Designing an antibody against a transglycosylase SLT domain protein

Our target is a transglycosylase SLT domain-containing protein from Pseudomonadota. The site combines helices and loops, with charged and hydrophobic side chains.

Target: MVYYGLAKPSHTWDYARMVCDCLGHGDNRTAMAMLIETAAQETHCGQYRDPTPGGAGRGLCQIDQIAFEDIQRRTREANVGKVFERFNVNIQEVEHSALDNSPLLSMIFCRLFYMLIPEPFPIHVEGRAAYWKRYYNTSCGAGTEAEYIENAKRYTL

Starting antibody Fv: VH: QVQLQQSGPELVRPGVSVKISCKGSGYTFTSYYLHWVKQSHAKSLEWIGVFDPSDGGANYNQKFKGRATMTVDKSSSTAYMELARLTSEDSAIYYCARSSNNDSDIGIMGYWGQGTSVTVSS VL: DIVLTQSPASLAVSLGQRATISCRASESLKFRPINLLNWFQQKPGQPPKLLISAASNLASGVPARFIGSGSGTDFSLNIHPVEEDDTAMYFCQQNYYPPRTFGGGTKLEIK

The two are predicted to dock like this:
Amino acid sequence: MVYYGLAKPSHTWDYARMVCDCLGHGDNRTAMAMLIETAAQETHCGQYRDPTPGGAGRGLCQIDQIAFEDIQRRTREANVGKVFERFNVNIQEVEHSALDNSPLLSMIFCRLFYMLIPEPFPIHVEGRAAYWKRYYNTSCGAGTEAEYIENAKRYTL
Amino acid sequence: QVQLQQSGPELVRPGVSVKISCKGSGYTFTSYYLHWVKQSHAKSLEWIGVFDPSDGGANYNQKFKGRATMTVDKSSSTAYMELARLTSEDSAIYYCARSSNNDSDIGIMGYWGQGTSVTVSS
Amino acid sequence: DIVLTQSPASLAVSLGQRATISCRASESLKFRPINLLNWFQQKPGQPPKLLISAASNLASGVPARFIGSGSGTDFSLNIHPVEEDDTAMYFCQQNYYPPRTFGGGTKLEIK
């Protein structure tokens, strides 16, 4: 069973590429890896639906309400424009719940979340696990770097 | 090694414009944001704005909007900042600075040019 | 605009002792676990040099005796032990919301 509006788990790659081509500089390989690995950790690239009642995260990458609202407030106007131009999406008008049915919106918001982190994406998966744990999951979240690495191996092939 | 080489000192009269250059080397010039910063007398630092060399997108500090213009010549990897209608308050050192990374919009000003001294004197 | 207020304006410290510089922001600089406050060092005749990012992350090549801390609106830079080469101006700088702004600076001198 595949959730969050995905037709199949491998489409995660296509959405990550489309979004990184819209919002990135350079070759985007580490940015694409970061987005795909985040989806692998959070939802097994759409193969796992979090059953937690009242769960804060929405969509393929489990963006919580606080992050969602901060992205809407603090995203650079030029990037709001790029997303609108490329995808016909106004991120200022999106409802948080819409992420549950649109893998494109989920990837857009995931990329924009990381646009608000001042540090570059690490080159190696171990570094990206620590980066995700620090900035995305935080020290209070239940996920671990070891899980991130295992899920990256299992679900991003 | 990332280097930002700025143009030399300027001595100008009030009311004219000045155009300062910043040549980047040691990296892919169009892949990183470039900032301009003014340092007036003593220790005051003011951010003028940020410029994306890939597409010309700019954000200006409102204080400088309408007087400062940031541009680029991609073929020579050289950015420019022009400041119009100079007064004595514009006498300062002007720096260009490159973002520390190209993965984010809020990368840190991690690489700086040597600065360009502008003196506005009647 | 977000105002950053540094104190003290100048500071004289003996070799080997601790220097403490504070920076207070007019609004919270916190984004989840990150505090979007940087510290720069500027020696005479030189451009600013990044010391600390995200309140506490040491920049490459910067000695571990530079320690950034704080959260929300209140931040500090500690230098311990202070060395002769630390004579400089120190600036805090925020990149939470544009325009990017700097503190007024702190001059550190070694006695």

Numbering runs sequentially along each chain. Every structure and binding effect here is computed, not measured.

1. We begin with heavy-chain S104->G + G107->D + light-chain S53->T. In CDR-H3, S104 hydrogen-bonds to the backbone of target M115 and I117; G107 and framework S53 only graze the target. The model expects greatly diminished binding. Glycine loses those bonds and the other replacements add little, so the missing hydroxyl may contribute.

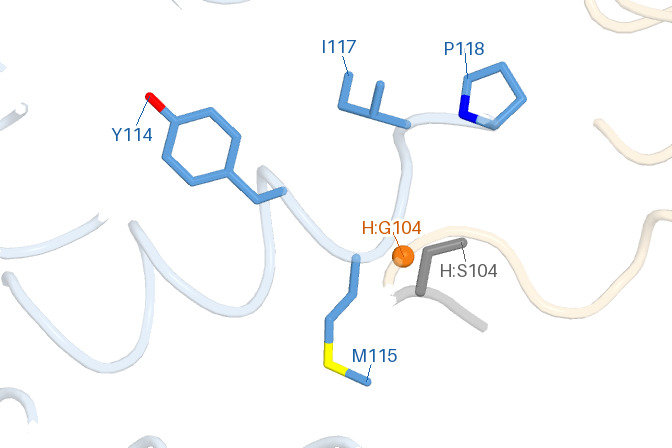
Heavy-chain S104->G beside target Y114, M115 and I117, with old side chains gray, new ones orange and target residues blue. Each close-up shows one of several predicted models, with close polar atoms joined by dashes; the text counts only contacts that most of the models share.

2. Next comes heavy-chain D105->A + G107->F. D105 lies against target R76 and M115, hydrogen-bonding to N79 and the M115 backbone; G107 brushes P118. The pair is predicted to be highly detrimental. No reliable pose emerges, so we can only suspect the lost carboxylate or added bulk.

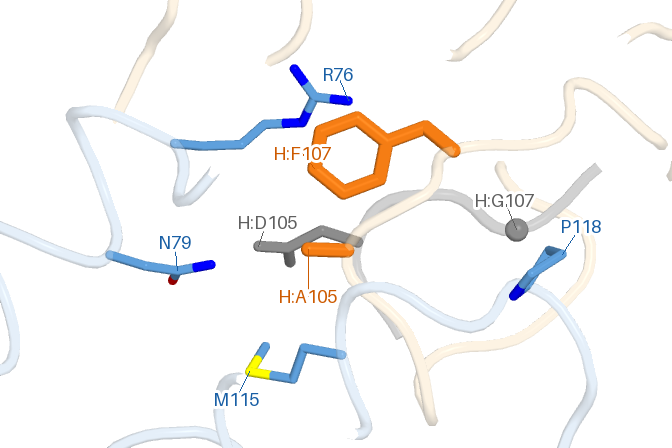
Heavy-chain D105->A + G107->F near target R76, N79, M115 and P118.

3. Consider heavy-chain S104->P + light-chain Y97->W. S104 bonds to target backbone, and Y97 in CDR-L3 rests on target R74. Modelled binding is severely impaired. The complex cannot be placed confidently, though proline lacks the hydroxyl and might distort the loop.

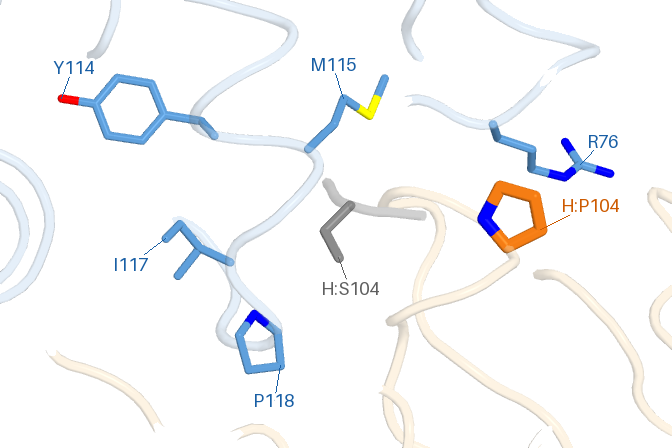
Heavy-chain S104->P, overlaid on the earlier pose, near target M115 and I117.

4. Now take heavy-chain N59->Y + D103->Y. N59 in CDR-H2 hydrogen-bonds to target R76; D103 bonds to R111 and F121 and lies against P120. Engagement is predicted to fall sharply. Again the pose is uncertain, and the two rings may simply fit poorly.

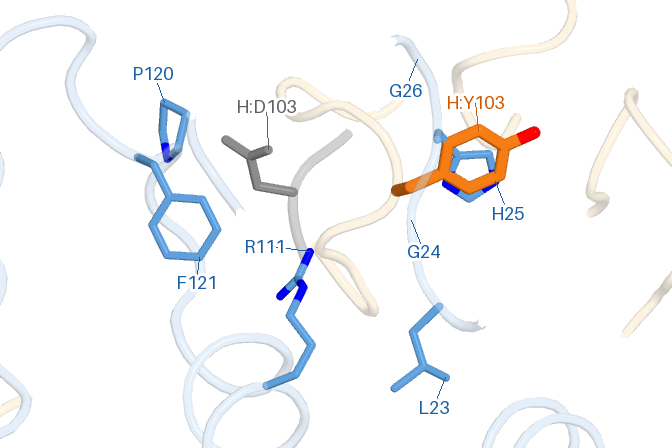
Heavy-chain D103->Y, overlaid on the earlier pose, near target R111, P120 and F121.

5. Here we have heavy-chain D105->S + light-chain S56->G + N95->D. D105 touches target R76, N79 and M115; S56 has no lasting contact, and N95 skims R74 and P118. Computed affinity drops substantially. Serine keeps M115 and bonds to the I117 backbone but gives up R76 and N79, suggesting that the acid matters.

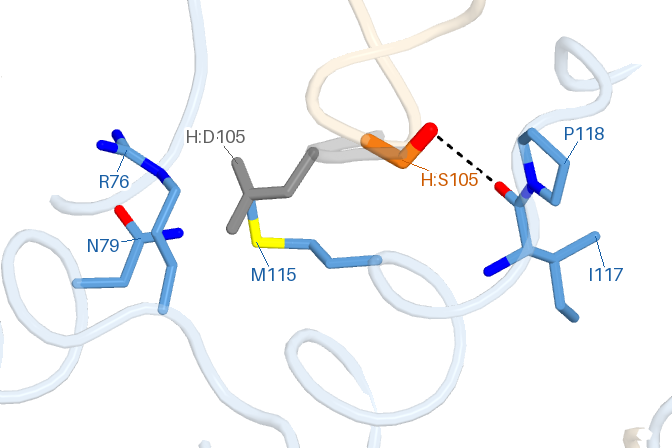
Heavy-chain D105->S near target R76, N79, M115 and I117.

6. We turn to heavy-chain D105->Y + light-chain I34->W. D105 links target R76, N79 and M115, while I34 in CDR-L1 covers I117, P118 and Y135. This is expected to make a far weaker binder. The pose shifts, leaving tyrosine on R76 and tryptophan on Y135 alone, perhaps because the rings are too large.

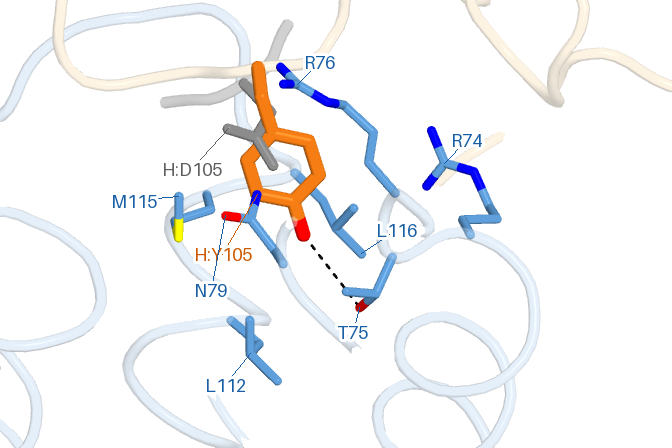
Heavy-chain D105->Y near target R76, N79 and M115.

7. Next is heavy-chain Y33->D + light-chain I34->V. Y33 in CDR-H1 touches target H25 and hydrogen-bonds to R76; I34 contacts I117, P118 and Y135. The model expects improved binding, and both mutations enter the running best. Aspartate forms a salt bridge with R76, while valine retains only Y135. Charge pairing plausibly helps, though neither mutation is isolated.

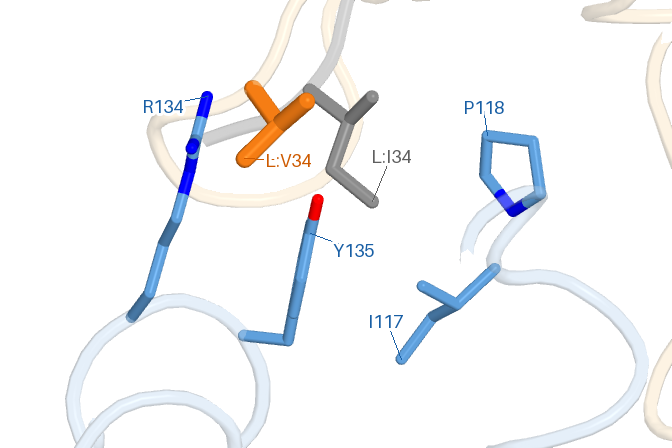
Light-chain I34->V near target I117, P118 and Y135.

8. Now comes heavy-chain I106->T + light-chain P33->S + P98->E. I106 lies along target L116, I117 and P118, P33 now touches R134, and P98 has no stable partner. The combination is predicted to be beneficial and becomes the running best. Threonine hydrogen-bonds to the backbone of target M115, L116 and I117, serine to that of R134, and glutamate pairs with R76. Each supplies a polar interaction its predecessor could not, so any might contribute.

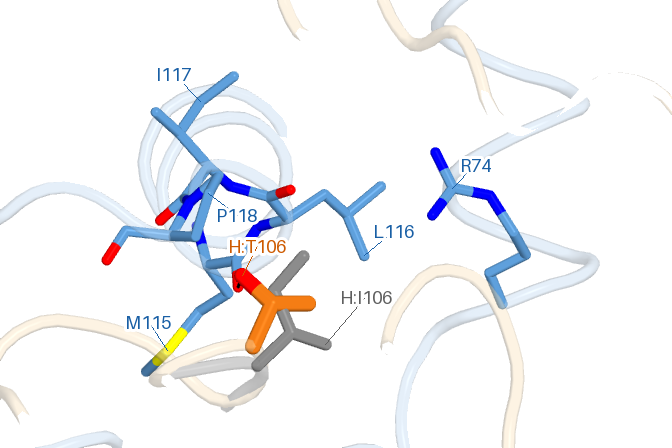
Heavy-chain I106->T beside target M115, L116, I117 and P118.

9. Take heavy-chain D103->N + light-chain Y97->F. D103 meets target R111, P120 and F121, and Y97 rests on R73 and R74. Modelled binding is essentially unchanged, so the running best stands. Both replacements keep those contacts, and asparagine adds a bond to the E119 backbone. Shape may matter more here than the charge or hydroxyl.

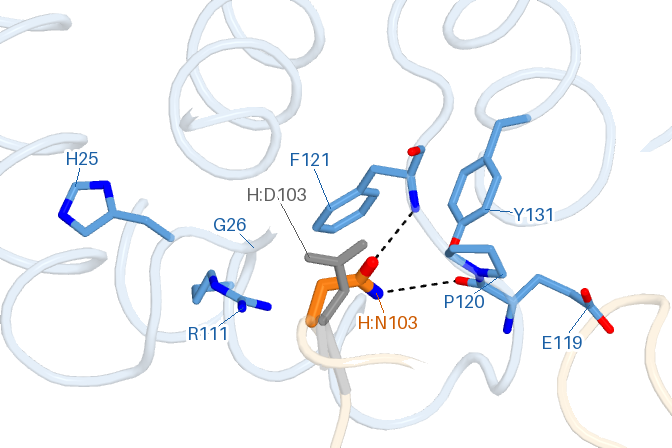
Heavy-chain D103->N near target R111, E119, P120 and F121.

10. Next we have heavy-chain N101->D + light-chain Y96->R. N101 hydrogen-bonds to the target P118 backbone and touches P120; Y96 lies against R74. Engagement is predicted to suffer. Aspartate, lacking the amide donor, loses that bond. Arginine pairs with target D70 but sits near the positive R74, so repulsion may add to the cost.

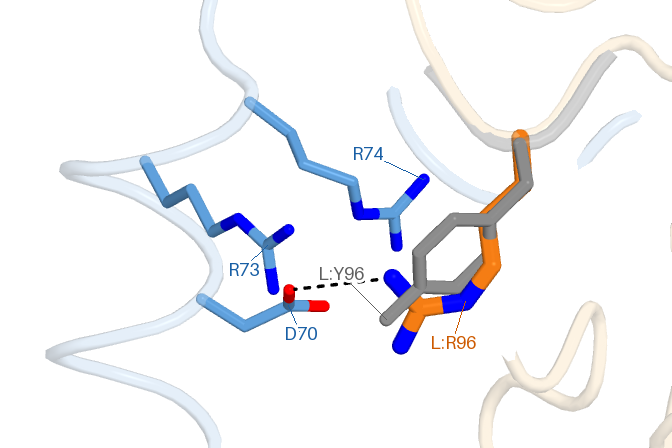
Light-chain Y96->R among target D70, R73 and R74.

11. Consider heavy-chain G107->I + light-chain E27->S. G107 grazes target P118, and E27 now forms a salt bridge with R73. This variant reduces computed affinity. Isoleucine contacts target P118 and E119, but the bridge disappears, as does heavy-chain N101's bond to P118. Those losses probably outweigh the added packing.

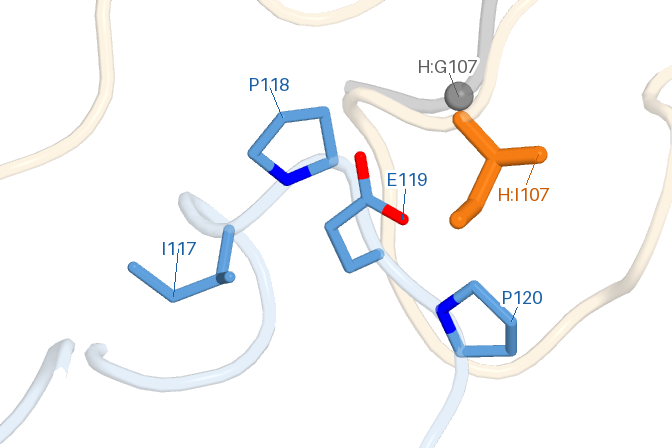
Heavy-chain G107->I near target P118 and E119.

12. Now take heavy-chain T106->D + light-chain F31->V + R32->Y. T106 bonds to target backbone, F31 spans D70, R74, F113, L116 and I117, and R32 pairs with D64. The expected result is a much weaker binder. Aspartate loses the backbone bonds, valine hardly reaches the target, and tyrosine reduces the salt bridge to a hydrogen bond. All three could share the blame.

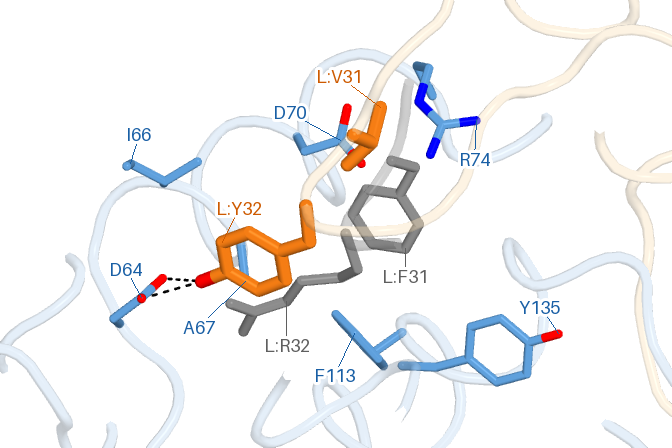
Light-chain F31->V + R32->Y near target D64, D70, R74 and F113.

13. Here is heavy-chain D103->Y + light-chain L36->E. D103 contacts target R111, P120 and F121; L36 in CDR-L1 rests on P118. The model expects diminished binding. Tyrosine reaches target T30 and A31 but loses the F121 backbone bond. Glutamate pairs with target R74, while light-chain F31 loses contact there. The lost bond, or a charge beside hydrophobic P118, may be responsible.

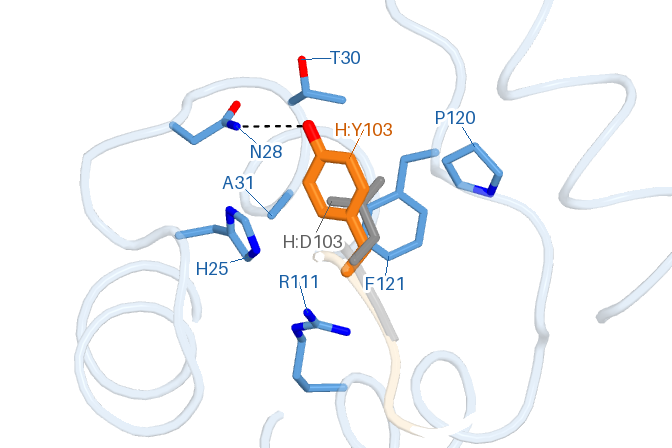
Heavy-chain D103->Y near target T30, A31, P120 and F121.

14. We move to heavy-chain G57->S + light-chain L36->N. G57 in CDR-H2 skims target A78, and L36 leans on P118. The pair is predicted to be roughly neutral and is not kept. Serine brushes target A78 and K82, and asparagine only grazes P118, suggesting that leucine's packing is dispensable.

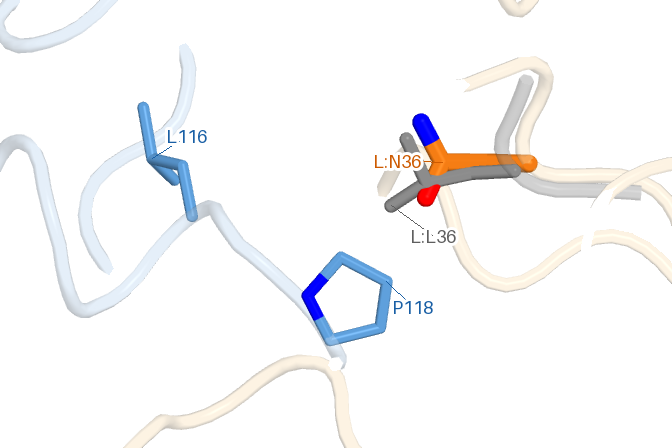
Light-chain L36->N near target L116 and P118.

15. Now consider heavy-chain N102->G + G107->A. These lightly touch target H25 and P118, respectively. Modelled binding is improved, giving a new running best. Both replacements still only skim the target. Nearby, heavy-chain D105 and T106 gain contacts with target M115, although T106 loses its I117 bond. The loop may settle better, but the contacts offer no clear explanation.

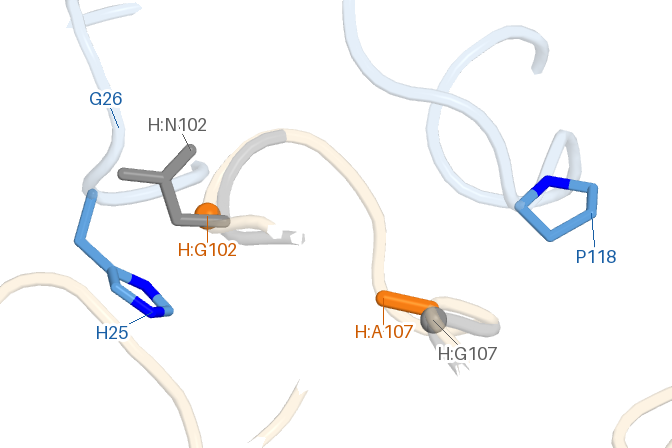
Heavy-chain N102->G + G107->A near target H25, G26 and P118.

The best design overall carries heavy-chain Y33->D + N102->G + I106->T + G107->A and light-chain P33->S + I34->V + P98->E. Its interface is confidently modelled, and it is predicted to bind far better than the starting antibody.

Final design: VH: QVQLQQSGPELVRPGVSVKISCKGSGYTFTSYDLHWVKQSHAKSLEWIGVFDPSDGGANYNQKFKGRATMTVDKSSSTAYMELARLTSEDSAIYYCARSSNGDSDTAIMGYWGQGTSVTVSS VL: DIVLTQSPASLAVSLGQRATISCRASESLKFRSVNLLNWFQQKPGQPPKLLISAASNLASGVPARFIGSGSGTDFSLNIHPVEEDDTAMYFCQQNYYEPRTFGGGTKLEIK

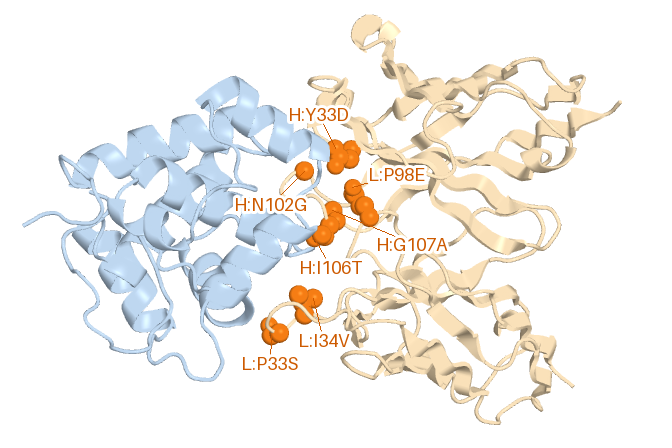
The final complex, with the target pale blue, the binder pale orange and mutated side chains as orange spheres.

So what does this target want? Bearing in mind that every variant combines mutations, the predictions favor acids facing its basic residues: heavy-chain D33 and D105 and light-chain E98 around R76, heavy-chain D52 and D55 at K82, and light-chain E27 at R73. Along the target backbone from M115 to F121, they favor compact hydrogen-bonding residues in the heavy chain: N101, aspartate or asparagine at 103, S104 and T106. In the light chain, they favor F31 over target F113 and L116, R32 against D64, S33 at the R134 backbone, V34 on P118 and Y135, and aromatics at 96 and 97 against R74.

The predictions argue against replacing heavy-chain S104 or D105, putting tyrosine at heavy-chain 103, or going beyond alanine in size at heavy-chain 107. They also discourage tryptophan at light-chain 34 and a positive charge beside target R74.